Replacements in a minibinder against the lipoprotein Blc

The target is the bacterial outer membrane lipoprotein Blc.

Target sequence: MRTGTLPALAAGFAALLLAACSTQRLTPIATVAHVDLPRFMGKWYVIAAIPTFIDKNAYDAVESYRLRADGTIGTTYTFRKGGFDGAVETLRPRGWVVDHASNARWAMQFIWPIKAQYLIAYLSKDYGETIVARDARDYVWIMARTPAISVGEYRRLRHIVATFGYDTSKLRLYPQRWPAPPIPAAPA

Starting binder sequence: DEEDNLSIVVDRDDPEDLEDLRELVRELREEREAKGKGPVRERIYLKRKDKKTGKYIYSEITVTV

The predicted pose of the binder on its target:
Amino acid sequence: MRTGTLPALAAGFAALLLAACSTQRLTPIATVAHVDLPRFMGKWYVIAAIPTFIDKNAYDAVESYRLRADGTIGTTYTFRKGGFDGAVETLRPRGWVVDHASNARWAMQFIWPIKAQYLIAYLSKDYGETIVARDARDYVWIMARTPAISVGEYRRLRHIVATFGYDTSKLRLYPQRWPAPPIPAAPA
Amino acid sequence: DEEDNLSIVVDRDDPEDLEDLRELVRELREEREAKGKGPVRERIYLKRKDKKTGKYIYSEITVTV
């Protein structure tokens, strides 16, 4: 009986272990290369999301960001619960920029001890539309400077979310009520 | 004058918007069928320019996906 079969079995086990290691992870989502933080501040309407437990039945959801003097991000997140006539909820999470080279990686604390990773994974050139994502692929936010976007833009943004590795069947549209439409100028 | 608004707007007078709506509905339905989910109703916004006033008129529709 020859002893030459043990090396082949050992090589086979090593290959299986490497394959198992390569399959157990969440590949980091690439962020945009750079965010001009002052330009990113202000109001963002939530158009669609894979929601958290906190905001899963939200109406008129708006996230407003403000750059604080200490370099942190002041956030005001407002929404109506259960309908356009629902009570307004206001959350004021505190944000920190984690990566100052890009300004696209934030840590957001909504409620102690919950800490949310915020990755600015997409940002349009005019700063009109953004996708905030997470490496865990648990939650994602599609946001715009206007309370509504065209159906074609929504399809495009959904496809971008899919490229990040999300299950887009979990996306929910977030209803937005806005003032009566303006006199017939172009949208926004 | 309050509207039940949705985040998605379709220009009813724009054939490309109507085609994009049809494509969105198809994509959502295919996605749900692939996951074994039943149909749902989604509410979207249509807009149309009133030729007399030049103002946009908005209305809501429901689509089944």
């Amino acid at each position: 009986m020859r002893t030459g079969t043990l090396p082949a079995l050992a090589a086979g086990f090593a290959a299986l272990l490497l394959a198992a290691c390569s399959t157990q992870r969440l590949t980091p989502i690439a962020t945009v290369a750079h965010v001009d933080l002052p330009r990113f501040m202000g109001k963002w309407y939530v158009i669609a999301a894979i929601p958290t437990f906190i905001d899963k039945n939200a109406y008129d959801a708006v996230e407003s960001y403000r750059l604080r003097a200490d370099g942190t991000i002041g956030t005001t997140y407002t929404f109506r619960k259960g309908g356009f006539d629902g009570a307004v909820e206001t959350l004021r999470p505190r944000g920190w920029v984690v990566d100052h080279a890009s300004n696209a990686r934030w840590a957001m604390q909504f409620i102690w001890p919950i800490k949310a990773q915020y990755l600015i994974a997409y940002l349009s050139k005019d700063y009109g539309e953004t996708i905030v994502a997470r490496d865990a692929r648990d939650y994602v936010w599609i946001m715009a400077r206007t309370p509504a976007i065209s159906v074609g833009e929504y399809r495009r943004l959904r496809h971008i979310v899919a490229t990040f590795g999300y299950d887009t069947s979990k996306l929910r549209l977030y209803p937005q009520r806005w003032p009566a439409p303006p006199i017939p100028a172009a949208p926004a | 004058d309050e509207e039940d608004n949705l985040s998605i707007v379709v220009d009813r007078d724009d054939p490309e918007d109507l085609e994009d709506l049809r494509e969105l509905v198809r994509e959502l339905r295919e996605e749900r069928e692939a996951k074994g989910k039943g149909p749902v109703r989604e509410r979207i916004y249509l807009k149309r320019k009133d030729k007399k006033t030049g103002k946009y008129i908005y209305s809501e529709i429901t689509v089944t996906v």

Every structure and binding outcome described here is a computational prediction rather than a measurement.

1. The variant with E3->D, L24->F and E27->K is predicted to bind more weakly than the starting design, which stays the running best. On the starting binder's helix, L24 rests against target V151, Y154 and R155, while E27 forms a salt bridge with target R155 and a hydrogen bond to H159. Binder E3 only grazes target R177. The variant cannot be placed reliably, so its contacts are unknown. Lysine may be repelled by R155 and phenylalanine may be too bulky, but these effects cannot be separated.

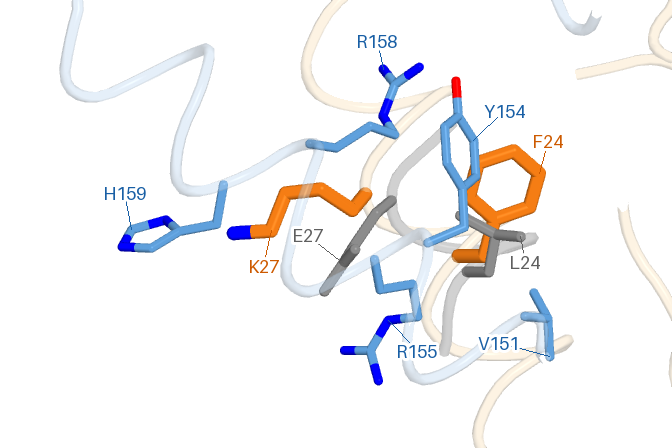
Binder L24->F and E27->K near target V151, Y154, R155 and H159, with old side chains in gray, new ones in orange and target residues in blue. Only one of the repeated predictions is pictured each time, with dashes for its possible hydrogen bonds; the text counts only contacts that most of the models share.

2. Combining E23->D, K35->E and K37->Q weakens predicted binding. In the running best, binder E23 lies against target R155, binder K35 pairs with target D167, and binder K37 hydrogen-bonds to target S169. No dependable model of the new complex emerges. Taking both lysines away from the neighborhood of an aspartate, and making one of them acidic, plausibly spoils the local charge match.

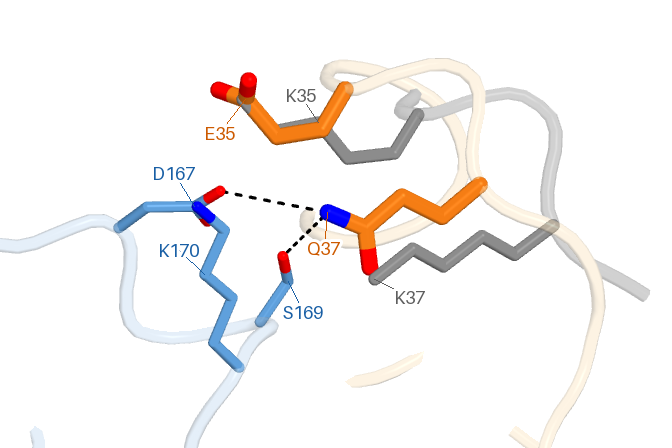
Binder K35->E and K37->Q beside target D167, S169 and K170.

3. With N5->Q and E31->D, the binder is predicted to bind more tightly, and this variant becomes the running best. Binder N5 only brushes the target, whereas Q5 sits against target P147 and makes a backbone hydrogen bond with W178. The shorter acid at binder position 31 keeps its links to target R158, T168 and S169 and adds a hydrogen bond to the S169 backbone, despite approaching the like charge of target D167. The binder also shifts: its L6 meets target R177, and its S7 trades target I47 and Y174 for Q176. Either replacement could account for the gain.

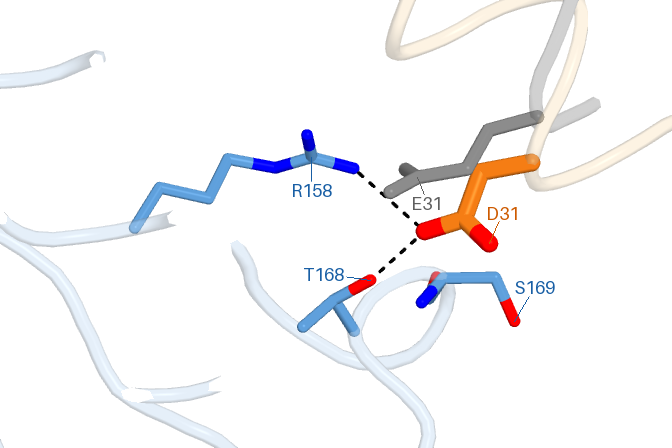
Binder E31->D with target R158, T168 and S169.

4. The pair V9->I and D20->N is predicted to bind more weakly and is not kept. Binder I9 retains the backbone hydrogen bond to target I149, adds one to V151, and touches A148 and W178. Binder N20 hydrogen-bonds to target R155 where D20 has a salt bridge. Meanwhile the binder moves, so that its Q5 leaves target P147 and W178 and its L6 leaves target R177. These losses in the N-terminal loop may outweigh the local gains.

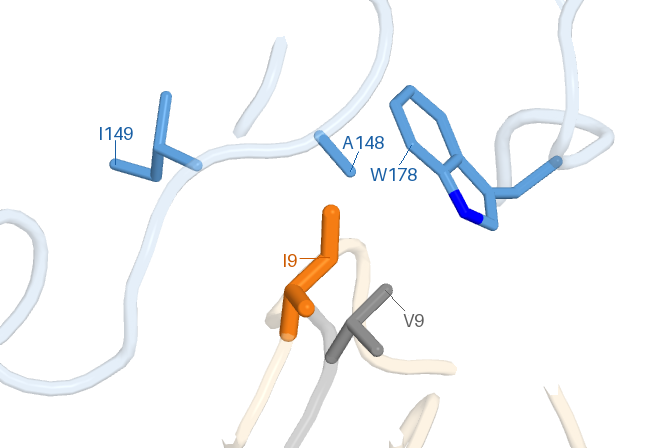
Binder V9->I with target A148, I149 and W178.

5. Tighter binding is predicted for S7->G, Y45->S and Y58->W, and all three carry forward. Binder S7 makes backbone hydrogen bonds with target I149 and Q176, while G7 makes them with I149 and P147. Glycine allows backbone shapes that are difficult for other residues, which may help it follow this target loop. Neither S45 nor W58 of the binder holds a steady contact, and the tyrosines they replace have little or none. Binder D17 and D20 gain contact with target V151, while binder Q5 loses its bond to target W178. The contacts point toward glycine, but it is not tested alone.

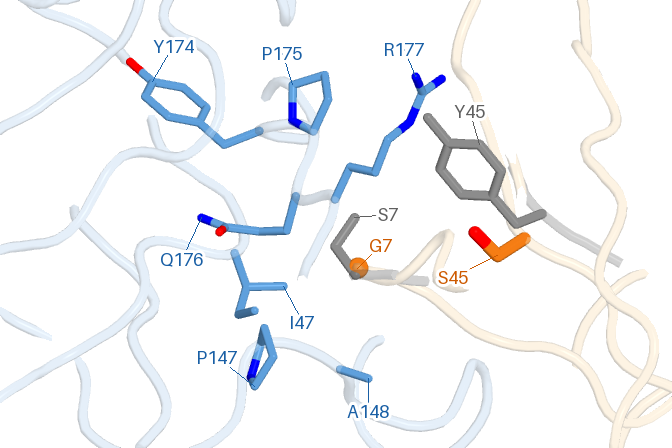
Binder S7->G and Y45->S with target I47, P147, A148 and Y174 through R177.

6. The variant carrying D1->E, Q5->N and I8->F is predicted to bind far more weakly. In the running best, binder I8 nestles among target I47, I149, V151, Y154 and L173, a hydrophobic patch, while binder D1 and Q5 have little or no contact. The variant's position on the target is uncertain. A rigid aromatic ring may not fit the space that isoleucine fills, although the return to asparagine at position 5 could also contribute.

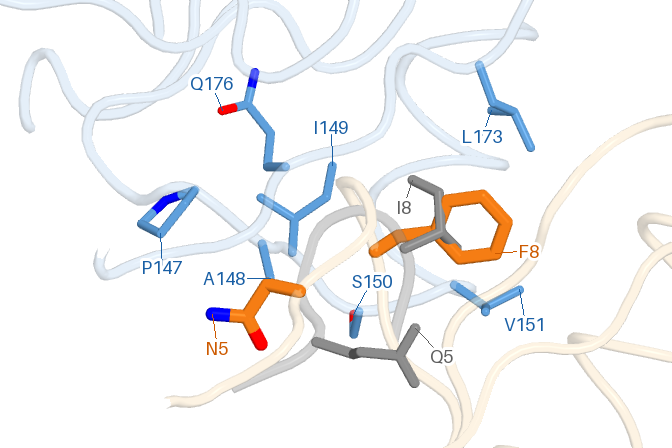
Binder I8->F and Q5->N with target P147 through V151, L173 and Q176.

7. Making E27->K together with K35->L gives weaker predicted binding. Binder position 27 loses its salt bridge to target R155, and the new lysine lies against target R158, another positive residue. Binder L35 fails to keep the contact that K35 has with target D167. The binder settles differently, bringing its D4 to target Y59 and P175 but breaking the bond between its G7 and target P147. Poorer charge pairing along the helix is a likely cause.

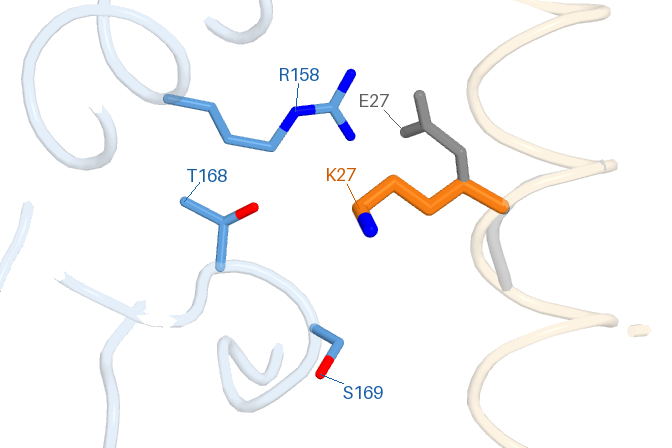
Binder E27->K with target R158, T168 and S169, the old binder being superimposed on the new pose.

8. On its own, K37->E is predicted to make binding far weaker. Binder K37 forms a salt bridge with target D167 and a hydrogen bond to S169, whereas E37 pairs with target R172 instead. Other contacts go too: binder L28 with target R158, binder R32 with target S169, and binder V40 with target R172. The lysine appears to hold the end of the helix in place, and a salt bridge to a different partner does not compensate.

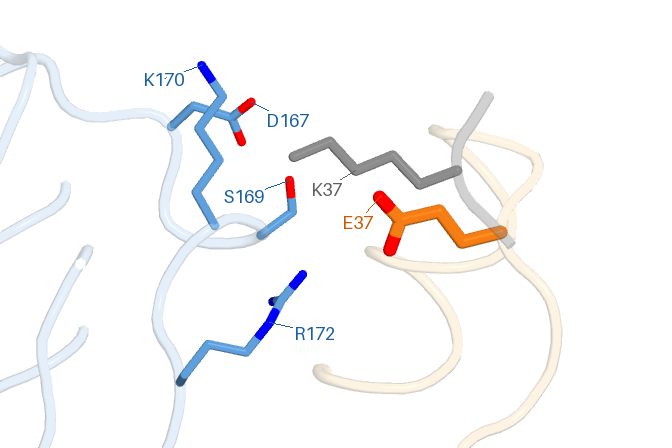
Binder K37->E among target D167, S169, K170 and R172.

9. Predicted binding falls sharply with E27->M and R32->E. In the running best, binder E27 pairs with target R155, and binder R32 hydrogen-bonds to the backbone of target S169. The variant has no trustworthy placement from which to read new contacts. Methionine cannot form a salt bridge and glutamate cannot donate hydrogen bonds as arginine does, so both links are probably lost.

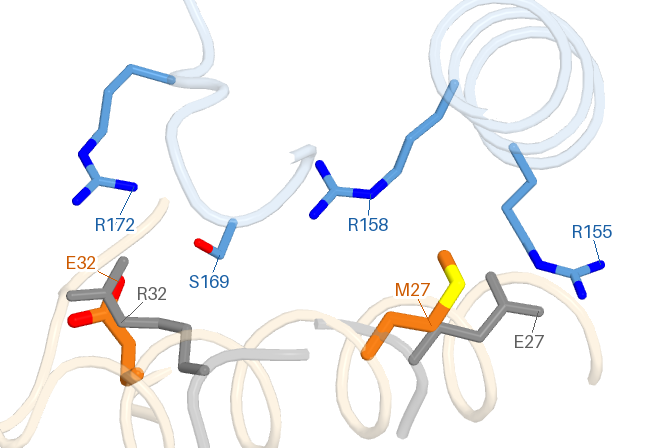
Binder E27->M and R32->E with target R155, R158, S169 and R172.

10. A binder with D17->N and L24->R is expected to bind much more weakly. Both original residues touch target V151, and binder L24 also lies against target Y154 and R155. The new complex is too uncertain to interpret. Arginine would bring a positive charge into a largely nonpolar site beside target R155, which makes it the likelier cause, though the replacements are not separated.

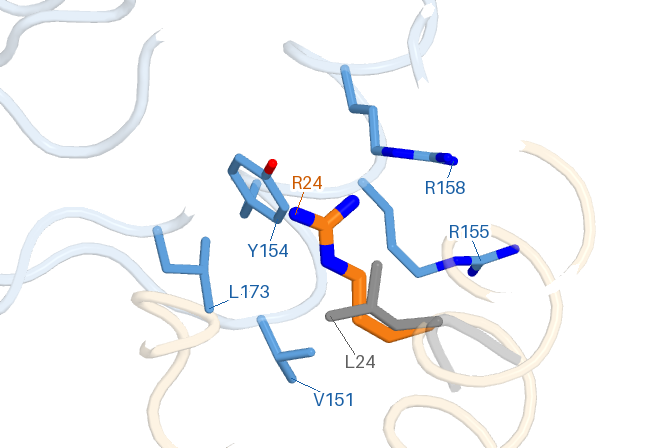
Binder L24->R with target V151, Y154, R155, R158 and L173, the variant being superimposed on the earlier design's pose.

11. The replacements R41->I and R43->K leave predicted binding about the same, and the running best is unchanged. Binder position 41 hydrogen-bonds to target R172 through its backbone, which isoleucine does as well as arginine. Binder position 43 only skims target Y59 and L173 with either side chain. Binder D17 and D20 lose contact with target V151, at no evident net cost.

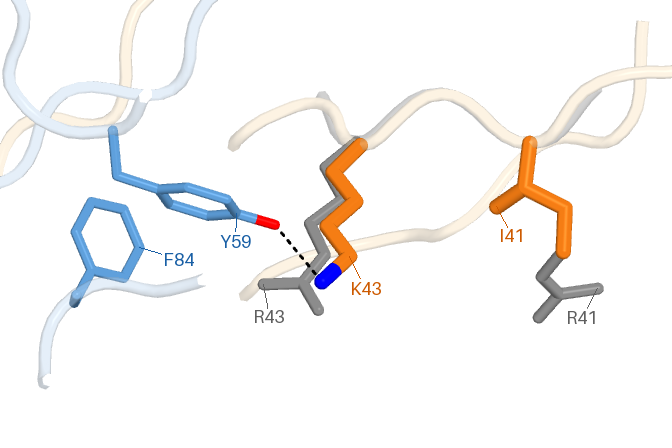
Binder R43->K and R41->I with target Y59 and F84.

12. The variant with D20->N and R43->I is predicted to bind more tightly and becomes the running best. Binder N20 stays against target V151 and G152, and exchanges the salt bridge with target R155 for a hydrogen bond and close packing. Binder I43, like the arginine before it, hardly reaches the target. Since D20->N also appears in variant 4, which is predicted to be weaker, its value may depend on the accompanying sequence, or the gain may come from I43. The contacts do not settle this.

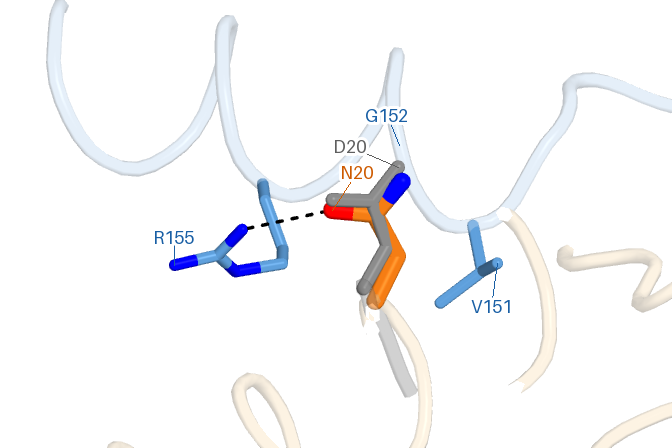
Binder D20->N beside target V151, G152 and R155.

13. Far weaker binding is predicted for E27->D with L28->E. In the running best, binder E27 reaches both R155 and R158 of the target, but the shorter D27 reaches only R155. Binder E28 keeps the leucine's contact with target R158 and adds a salt bridge to it, and binder E23 gains one with target R155. However, binder D31 loses its links to target R158 and T168, and binder L24 leaves target V151. The new glutamate may draw R158 away from its existing partners, so adding an acid near an arginine need not help.

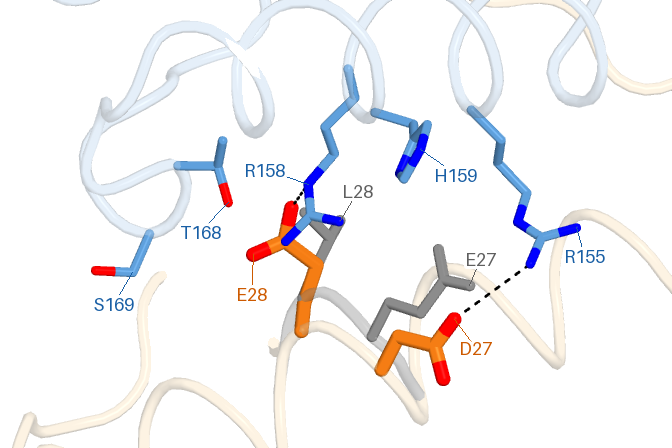
Binder L28->E and E27->D with target R155, R158, H159, T168 and S169.

14. The single replacement I57->F weakens predicted binding. This position, on the binder's third strand, has no lasting contact with the target as either residue. Binder D17 loses its contact with target V151, but that also happens in variant 11 with little effect. The contacts do not explain this result.

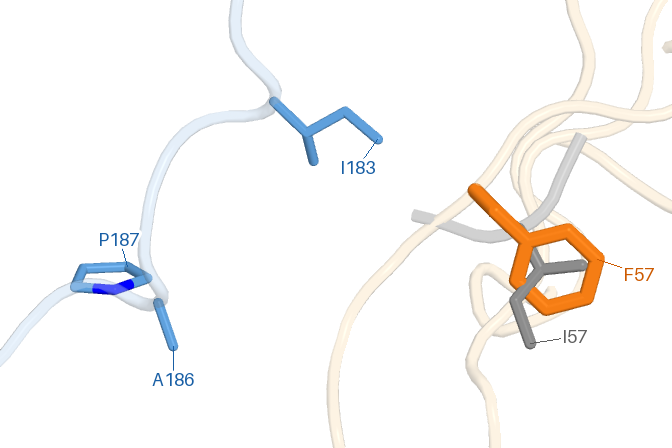
Binder I57->F with target I183, A186 and P187.

15. With only R32->K, the binder is predicted to bind far more weakly. Binder R32 hydrogen-bonds to the backbone of target S169, while K32 finds no steady partner. Binder K37 also loses its hydrogen bond to S169, and binder L28 comes off target R158. Because the charge is unchanged, the position seems to need arginine's longer reach or the hydrogen-bonding geometry of its guanidinium group. This would also fit the outcome with glutamate in variant 9.

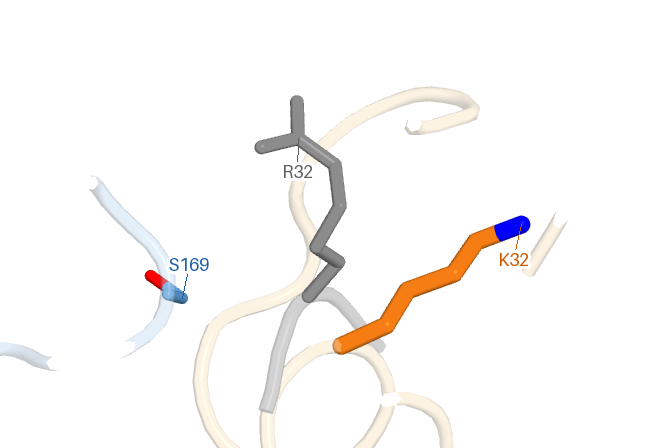
Binder R32->K beside target S169.

16. The variant with Q5->I alone is predicted to bind more tightly and becomes the running best. Binder Q5 makes only glancing contact with target F84, Q176 and R177, whereas I5 sits against F84 and R177. Binder K35 also gains contact with target S169, and binder I43 with target P175. A branched nonpolar side chain probably suits the phenylalanine ring and the arginine's hydrocarbon stem better than an amide does.

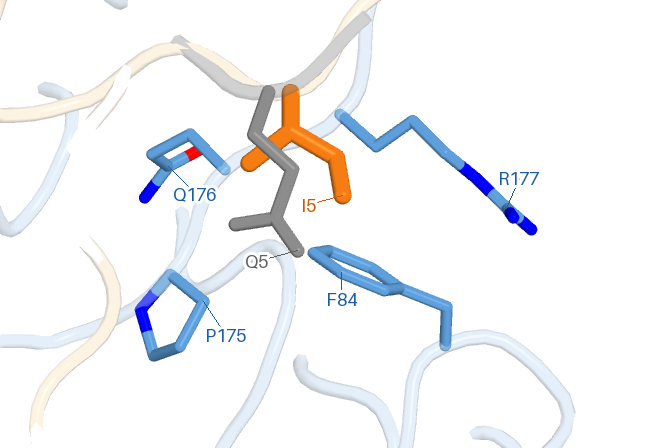
Binder Q5->I with target F84, P175, Q176 and R177.

Variant 16 is the best design overall and is predicted to bind far more tightly than the start. Relative to the starting sequence, it carries N5->I (by way of glutamine), S7->G, D20->N, E31->D, R43->I, Y45->S and Y58->W.

Final binder sequence: DEEDILGIVVDRDDPEDLENLRELVRELREDREAKGKGPVREIISLKRKDKKTGKYIWSEITVTV

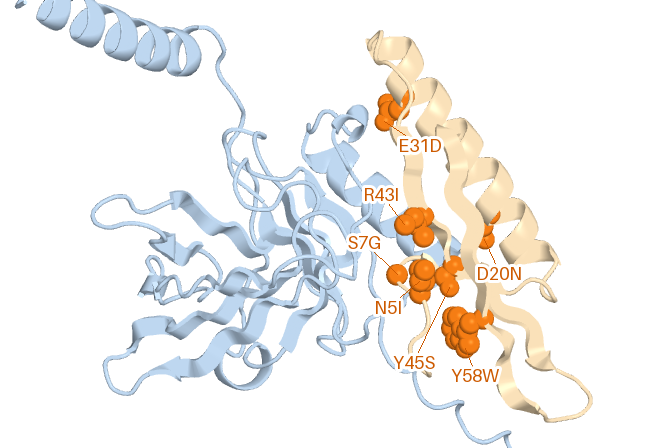
The whole final complex, with the target in pale blue, the binder in pale orange and side chains that differ from the start as orange spheres.

The predictions favor a binder that covers the target's hydrophobic patch around V151 and Y154 with aliphatic side chains, here I8 and L24. Next to these, binder D4, L6, G7 and V9 make backbone hydrogen bonds with the target segments P147 to V151 and Q176 to W178. Isoleucine is favored over glutamine at binder position 5, against target F84 and R177.

Along the helix, the predictions favor precisely placed charges: binder E27 facing target R155, binder D31 facing target R158 with nonpolar L28 alongside, and binder R32 and K37 holding the region around target S169. The evidence is most direct for R32 and K37, since replacing either alone greatly weakens predicted binding. Binder G7, N20, D31, I43, S45 and W58 are supported only as parts of combinations.

The predictions argue against lysine at binder position 32, glutamate at 37 and, for unclear reasons, phenylalanine at 57. With less certainty, because these replacements come in groups, they also disfavor aromatic bulk at 8 or 24, positive charge at 24 or 27, a shortened or neutral side chain at 27, an acid at 28 and loss of the lysine at 35.